Minibinder variants against a DUF4861 domain-containing protein

The target, a DUF4861 domain-containing protein, has this sequence: MKKLFLFVMFIPLMGMAQKNVLNATRVFPKIDKALEFEKALMAHAKKYHKGDWTWRVYEIQSGPDFGGYHITEGPTSWEALDSRGNLGVEHNNDWNKEVAIYLTDRGSSFYFDYNDSLSTVKLSDWADKILINHMYAKPGMIGNVTELASKLKKVWVEGSESVAVYQANSSGAPQIITATRLKNGLKELAPGYKKPLPERYNAIYGAGSWDRFLEDYAKCVESRWSEIITYRADLSSK

The starting binder, a helical design of 67 residues, has this one: NEIAKARVMYALRRLLREAKARVANGEKITPAMYALKDRLIGEIRELFGPEFAAKMDGVFQELAAKQ

Folding the sequences together gives this model.
């Protein structure tokens, strides 16, 4: 193993651009066509979405997009996206003729970069229930919001929390997105399941630190909202 | 009304997934699941009309026939 690692030039592989880009497309089936949509989506995802174009499908359980499907594609790279195209005529026709016929006109498309240094979990770690928090930066303040997330990382590590952090810079307002994997399910959201965040933060950074965090937060965060999504393995590529 | 439609269809889809999983595991659909199905089909009838309600009831009955 030691000689293999040195010989196989893992350094060049480690030097290549990491696959840290995801697209998230949200689609909303016609309410009375949801079953047909799911069958068509499952077939499409399993046939056409592999490798850099792997799909993970989630149902949106709460918030303004309730009833929609959150479909991630990747992980991939910005360079690979330049060459993606429409994944071929057969793929494009299947989507348009077999899947999109069940959709409303509502939808969105966003690109996110995974931030490994801010995250406490790798992209491969999993739980079916995920709490998504969207933090939108005030103009010019995305770096400040990123710094706030870096301070929360120590709290996540201390609490054994599984948080993936993403940054979106080219899909509407700049934002930091946290995806908390609810390993024990939705009960993790109940009041009292964990010590309050202010207490946990102050235990790490000292008394009064949470008040300073809130002051900085108010200066750099324009708005935030959260939502629960649930993974649908049966509708996903693999 | 649109929210109500979305919520009842979400509940029905969840019930169908649970029923399908039980049948796949050689388990029976429970009396509580049949009761929930009847309640949801009643709500669907009020919100979407009797034809769609019959279609959705048929989807459930097709799963039940496989147990």
């Amino acid at each position: 193993m030691k000689k293999l690692f040195l010989f196989v030039m893992f350094i060049p592989l480690m030097g290549m651009a990491q696959k840290n880009v995801l697209n998230a497309t949200r689609v909303f089936p016609k309410i009375d066509k949801a079953l047909e949509f799911e069958k068509a989506l499952m077939a499409h995802a399993k046939k056409y979405h592999k490798g850099d174009w792997t799909w993970r499908v989630y149902e949106i359980q709460s918030g303004p997009d309730f009833g929609g499907y959150h479909i991630t594609e990747g992980p991939t790279s910005w360079e690979a996206l330049d060459s993606r195209g429409n994944l071929g005529v057969e793929h494009n026709n299947d989507w348009n003729k077999e899947v999109a016929i069940y959709l409303t006109d509502r939808g969105s498309s966003f690109y996110f970069d995974y931030n490994d240094s801010l995250s406490t979990v790798k992209l491969s770690d999993w739980a079916d229930k995920i709490l998504i928090n969207h933090m939108y930066a005030k103009p010019g303040m995305i770096g400040n919001v990123t710094e706030l997330a870096s301070k929360l990382k120590k709290v996540w590590v201390e609490g054994s929390e599984s948080v993936a952090v993403y940054q979106a810079n080219s899909s509407g307002a700049p934002q930091i997105i946290t995806a908390t994997r609810l390993k024990n399910g939705l009960k993790e959201l109940a009041p009292g399941y964990k010590k309050p965040l202010p207490e946990r933060y102050n235990a790490i950074y000292g008394a009064g630190s949470w008040d300073r965090f809130l002051e900085d937060y108010a200066k750099c965060v324009e708005s935030r909202w959260s939502e629960i999504i649930t993974y649908r393995a049966d509708l996903s590529s693999k | 009304n649109e929210i109500a439609k979305a919520r009842v269809m979400y509940a029905l889809r969840r019930l169908l997934r649970e029923a399908k999983a039980r049948v796949a595991n050689g388990e029976k659909i429970t009396p509580a699941m049949y009761a929930l199905k009847d309640r949801l089909i009643g709500e669907i009838r009020e919100l979407f009309g009797p034809e769609f309600a019959a279609k959705m009831d048929g989807v459930f009955q097709e799963l039940a026939a496989k147990q």

The site combines exposed nonpolar side chains with acidic ones. Target I31 and F66 lie in loops and L35 in a helix, while D32, E36, E38 and E59 supply negative charge. The binder meets them mainly with helix 1, supported by helices 2 and 3. All structures and outcomes here are computed, with a score of the predicted interface standing in for an assay. Each step mutates the parent sequence, the best design up to that point.

Step 1 puts two tryptophans on helix 1, E2W and A6W. Binder E2 only grazes target I31, and A6 lightly touches target I31 and F66. Predicted affinity is lower, so neither mutation is kept. The variant has no reliable pose. Two indole rings may crowd these loops, though their effects cannot be separated.

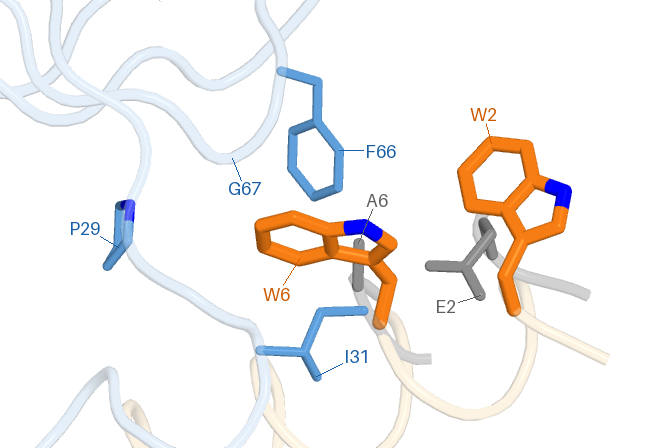
E2W and A6W near target I31 and F66, with old side chains gray, new ones orange and target residues blue. Here and below, any dashes link polar atoms that lie close in one sampled model; some don't hold up in repeat predictions, and the text doesn't count them.

Step 2 is R13K on helix 1. The arginine rests on target A34 and L35, forms salt bridges with E38 and E59, and hydrogen-bonds to Y69. The variant is a better predicted binder and becomes the parent sequence. Lysine keeps all these contacts except the one with A34. Its compact amino group may fit between the two carboxylates more easily than the broad guanidinium does.

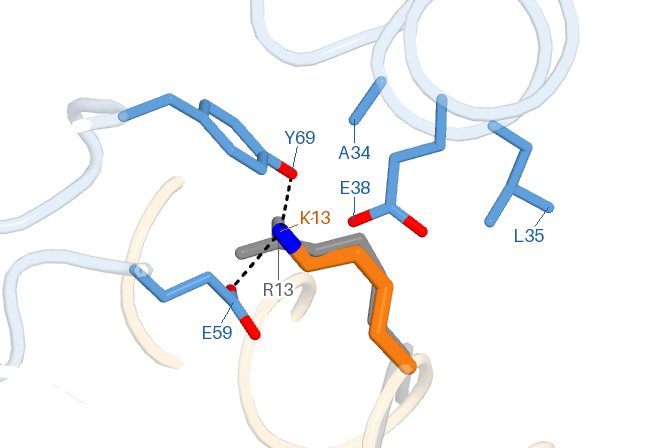
R13K among target A34, L35, E38, E59 and Y69.

Step 3, R7V, replaces a helix 1 arginine that lies against target F66 in the parent sequence. The predicted effect is strongly negative, and the binder cannot be placed with confidence. Valine is probably too short to reach the ring as arginine does, and its beta branch is unfavorable in a helix.

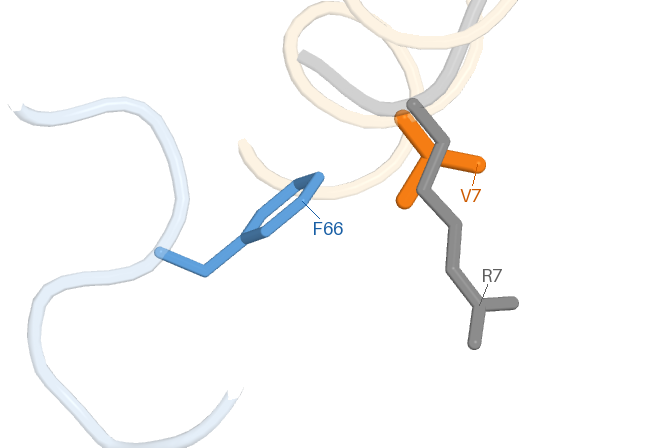
R7V beside target F66.

Step 4 combines F48Y on helix 2 with F52N on helix 3. Both phenylalanines contact target D32, and F48 also meets target I31. The variant is far inferior by the score, with no dependable pose. Both mutations add polarity, which may disturb packing against this loop or between the binder's own helices.

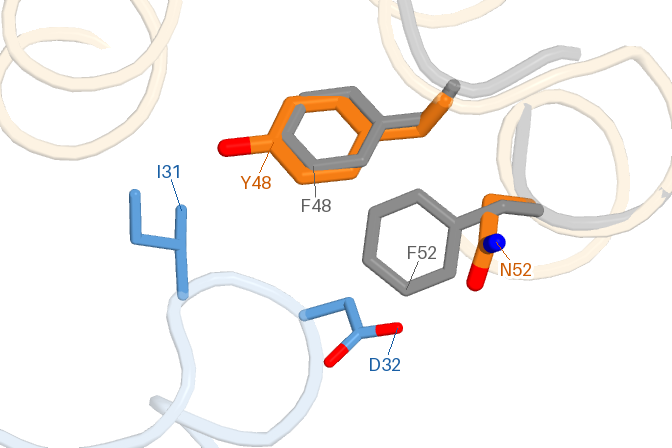
F48Y and F52N, overlaid on the parent pose, with target I31 and D32.

Step 5 makes Y10F and L16H on helix 1. Binder Y10 lies across target E59, Q61 and F66, while L16 touches target L35. Predicted affinity is much lower, and no confident complex emerges. Histidine is plausibly a poor partner for the nonpolar L35, but loss of the tyrosine hydroxyl may also contribute.

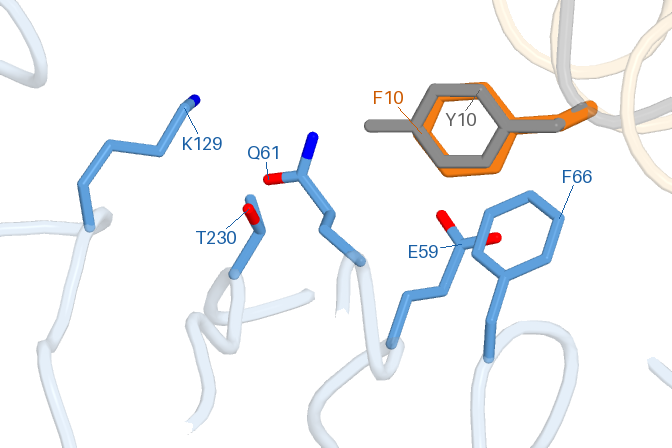
Y10F near target E59, Q61 and F66.

Step 6 pairs A6R with F52L, where the alanine contacts target F66 and the phenylalanine target D32. The result is a poorer predicted binder. R6 reaches both I31 and F66 on the target but brings its charge near target R106, while L52 still touches D32. Repulsion could outweigh the added packing, or leucine could fill the phenylalanine's space less well.

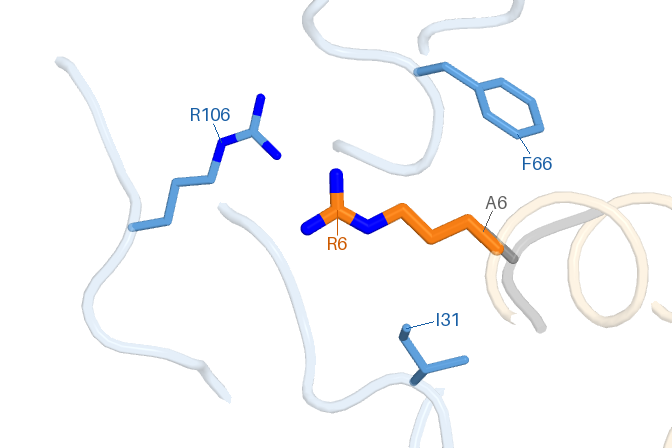
A6R with target I31, F66 and R106.

Step 7 tries R7Y, exchanging the arginine on target F66 for an aromatic residue. The mutation is predicted to be harmful. Tyrosine makes only glancing contact with F66, which suggests that a rigid ring cannot follow the path of the long, flexible arginine.

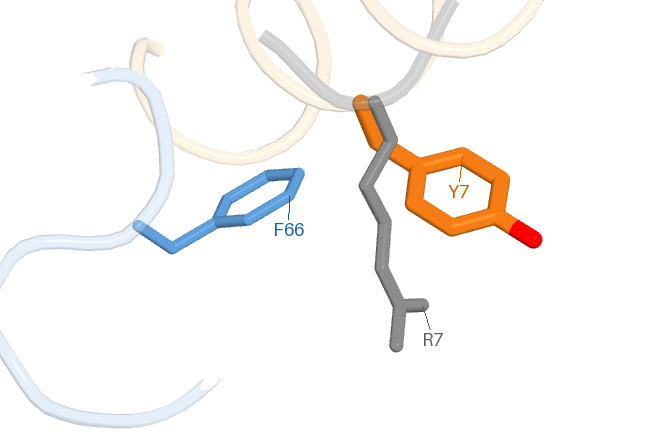
R7Y next to target F66.

Step 8 alters helix 3 with K55R and M56W. Binder K55 forms a salt bridge with target E36, and M56 sits against target L35. The predicted effect is strongly negative, and the pose is uncertain. Since arginine preserves the charge, tryptophan's bulk beside L35 is the likelier cause, although the pair does not isolate it.

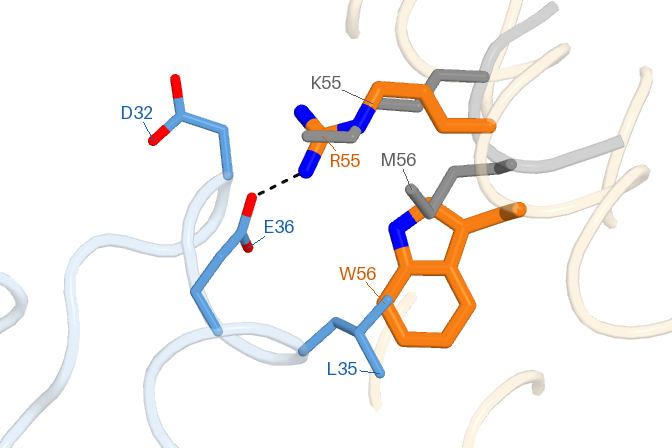
K55R and M56W facing target D32, L35 and E36.

Step 9 is K5F, at a helix 1 lysine that leans on target I31. Predicted affinity is far lower, with no trustworthy pose to inspect. Lysine can offer its methylene chain to I31 while leaving its charge in water, an arrangement that a phenyl ring presumably cannot copy.

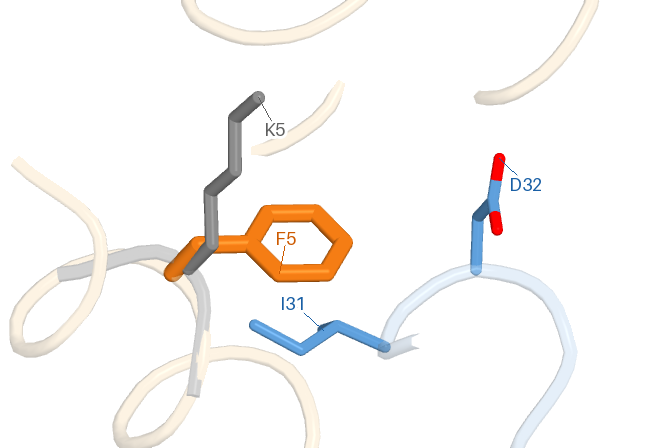
K5F, superimposed on the parent pose, near target I31 and D32.

Step 10 introduces K5L and K13V. Binder K5 touches target I31, while K13 touches target L35, pairs with E38 and E59, and hydrogen-bonds to Y69. This is a much poorer predicted binder, and its placement is unresolved. Valine can make none of the polar bonds of K13, a likely cost, though K5L may share the blame.

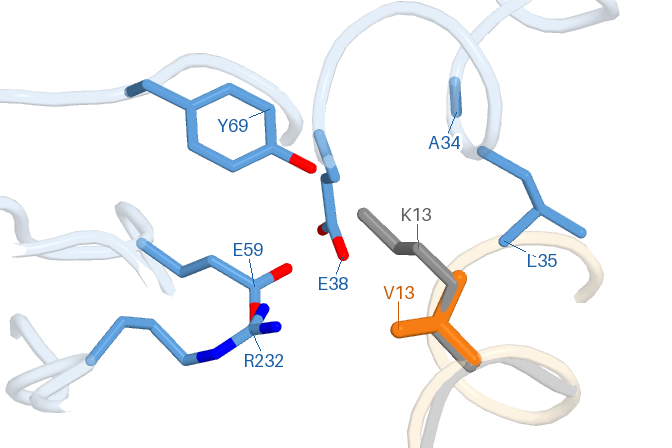
K13V, laid onto the parent pose, with target L35, E38, E59 and Y69.

Step 11 makes A6L and L63I. The alanine contacts target F66, and L63 on helix 3 has no consistent target partner. Predicted affinity is higher, and both mutations enter the parent sequence. L6 spans target I31 and F66, while I63 still has no steady contact. Leucine appears to join the two nonpolar residues without the charge that arginine brought, but a contribution from L63I cannot be excluded.

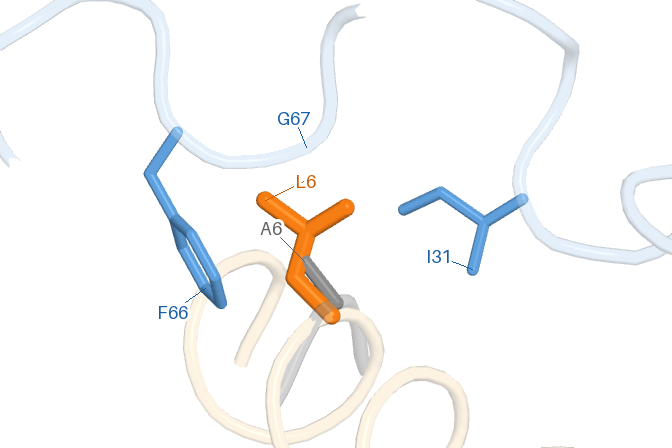
A6L with target I31, F66 and G67.

Step 12 combines Y10K and K55R. Binder Y10 covers target E59, Q61 and F66 and now hydrogen-bonds to Q61, while K55 pairs with target E36 close to target K33. The pair is predicted to be harmless but no improvement, so the parent sequence stays. K10 keeps the hydrogen bond without the ring's packing, and R55 keeps the same neighbors. Elsewhere, binder L6 gains contact with target G67, and binder R17 loses its salt bridge to target E59. These changes may roughly cancel.

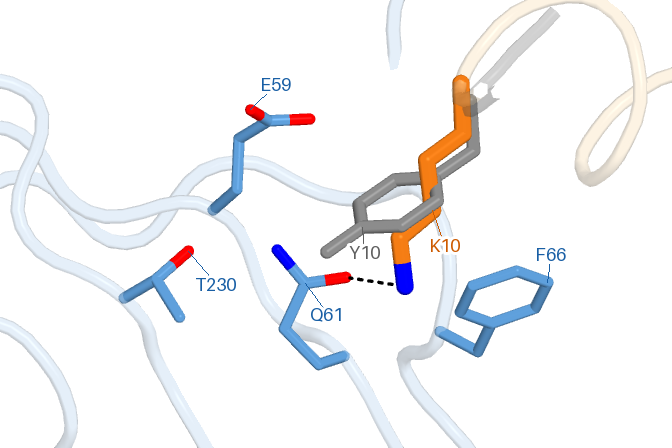
Y10K beside target E59, Q61 and F66.

Step 13 tests K5L with R17Y, both on helix 1. Binder K5 rests on target I31, and R17 bridges to target E59 while lying against the similarly charged target R232. The pair is predicted to be very harmful and yields no reliable pose. Any relief of repulsion seems insufficient to cover the lost salt bridge, the change at position 5, or both.

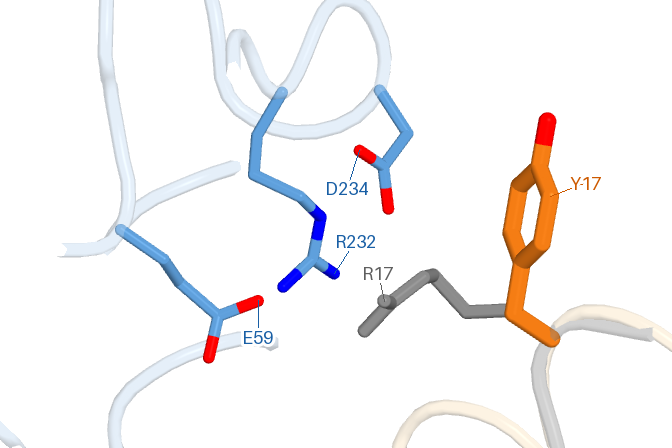
R17Y, overlaid on the parent pose, near target E59, R232 and D234.

Step 14 makes I3Q on helix 1 and M33Q on helix 2, where neither old residue steadily contacts the target. The variant is superior by the score and becomes the parent sequence. Q3 just brushes target F66, Q33 has no steady partner, and binder E2 now settles against target I31. These small changes do not clearly explain the gain, though polar residues may suit these peripheral positions.

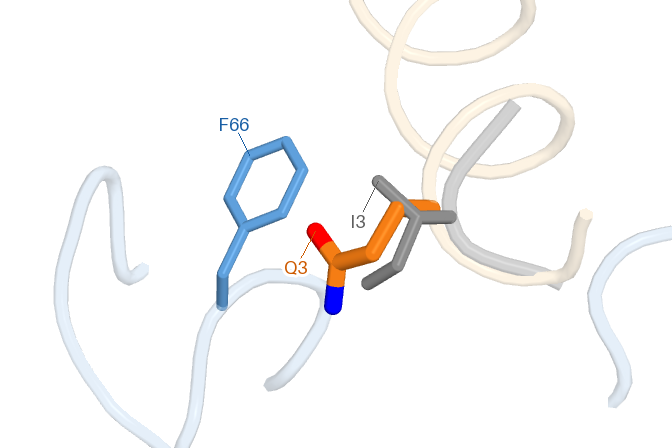
I3Q near target F66.

Step 15 joins Q3W to Y10E. The glutamine skims target F66, and the tyrosine contacts target E59, Q61 and F66, with a hydrogen bond to Q61. Predicted affinity is lower. Both new residues pack against F66, but E10 loses the hydrogen bond and sits near the negative E59. Binder E2, R7 and K13 also lose their packing on target I31, F66 and L35, respectively. Repulsion or added bulk may be shifting helix 1.

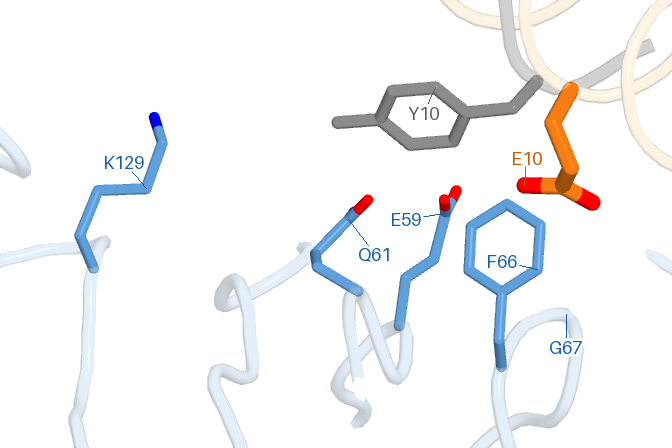
Y10E among target E59, Q61, F66 and K129.

Step 16 is R7E with F48R, replacing the arginine on target F66 and the phenylalanine on target I31 and D32. The variant is a far poorer predicted binder, without a convincing pose. Although R48 could in principle pair with D32, losing the ring may cost more, and glutamate offers F66 a shorter chain than arginine does.

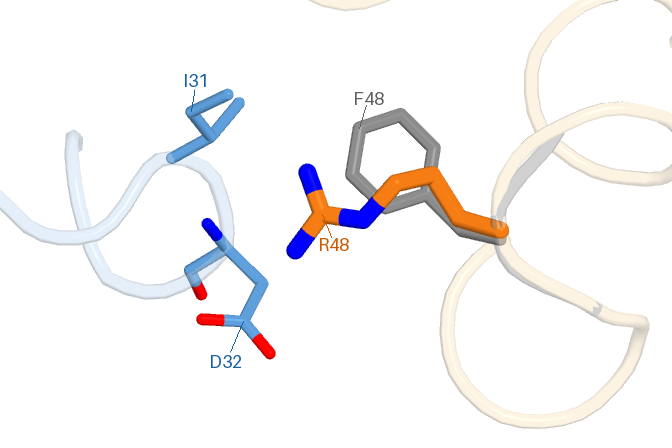
F48R, superimposed on the parent pose, beside target I31 and D32.

Step 17 introduces two aspartates, E2D and L6D. Both old residues touch target I31, and the leucine also touches target F66. The predicted effect is strongly negative, leaving the binding geometry uncertain. A carboxylate between two nonpolar side chains is probably costly to strip of water, and aspartates may also weaken the helix.

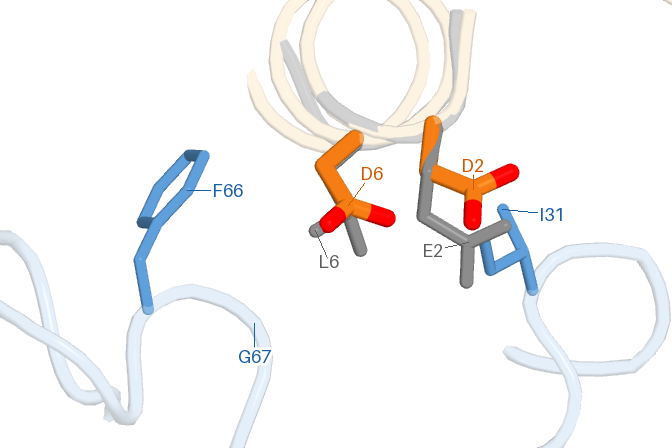
E2D and L6D near target I31, F66 and G67.

Step 18 pairs Q3L with Y10F. Binder Q3 grazes target F66, and Y10 lies on target E59, Q61 and F66 while hydrogen-bonding to Q61. The variant is inferior by the score. L3 packs against F66, and F10 retains packing on Q61 and F66 but loses the hydrogen bond and the E59 contact. The hydroxyl may matter, or position 3 may prefer a polar residue.

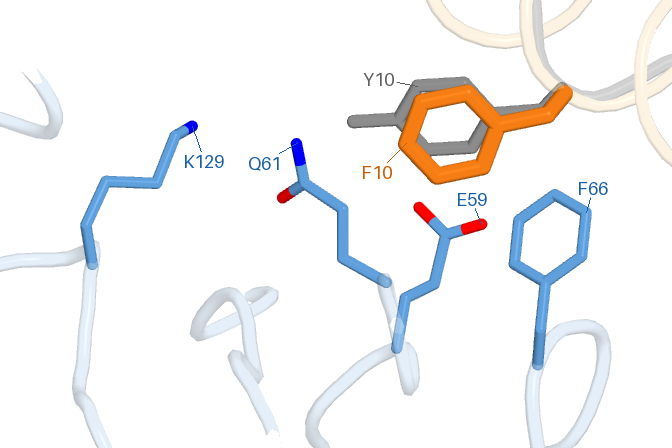
Y10F with target E59, Q61, F66 and K129.

The best design overall carries I3Q, A6L, R13K, M33Q and L63I. It is a far better predicted binder than the start, and its interface is modelled with confidence: NEQAKLRVMYALKRLLREAKARVANGEKITPAQYALKDRLIGEIRELFGPEFAAKMDGVFQEIAAKQ

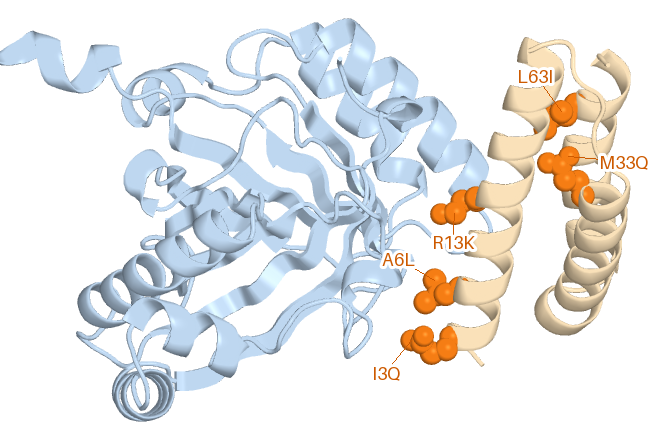
The final complex, with the target pale blue, the binder pale orange and side chains that differ from the start as orange spheres.

The predictions favor a binder whose helix 1 covers target I31 and F66 and presents positive charge to target E38 and E59. On the binder, that means a medium nonpolar residue such as leucine at position 6, flanked by the long, flexible K5 and R7, with E2 and M9 adding contact to target I31. Lysine is preferred over arginine at position 13, the only gain traced to a single mutation. Position 10 appears to need a hydrogen-bond donor for target Q61, with tyrosine retained and lysine tolerated alongside K55R. Glutamines at positions 3 and 33 are favored as a pair.

The predictions also favor keeping binder R17 and a positive residue at 55 for target E59 and E36, nonpolar L16 and M56 around target L35, and F48 and F52 against the target's I31 and D32 loop, although this evidence comes from paired mutations. Binder V59 also meets L35 but is untested. They disfavor phenylalanine at position 5 and valine or tyrosine at 7. With less certainty, they also argue against charge or great bulk at 6, an acid at 10, loss of positive charge at 13 or 17, tryptophan at 56, and polar replacements at 16, 48 and 52.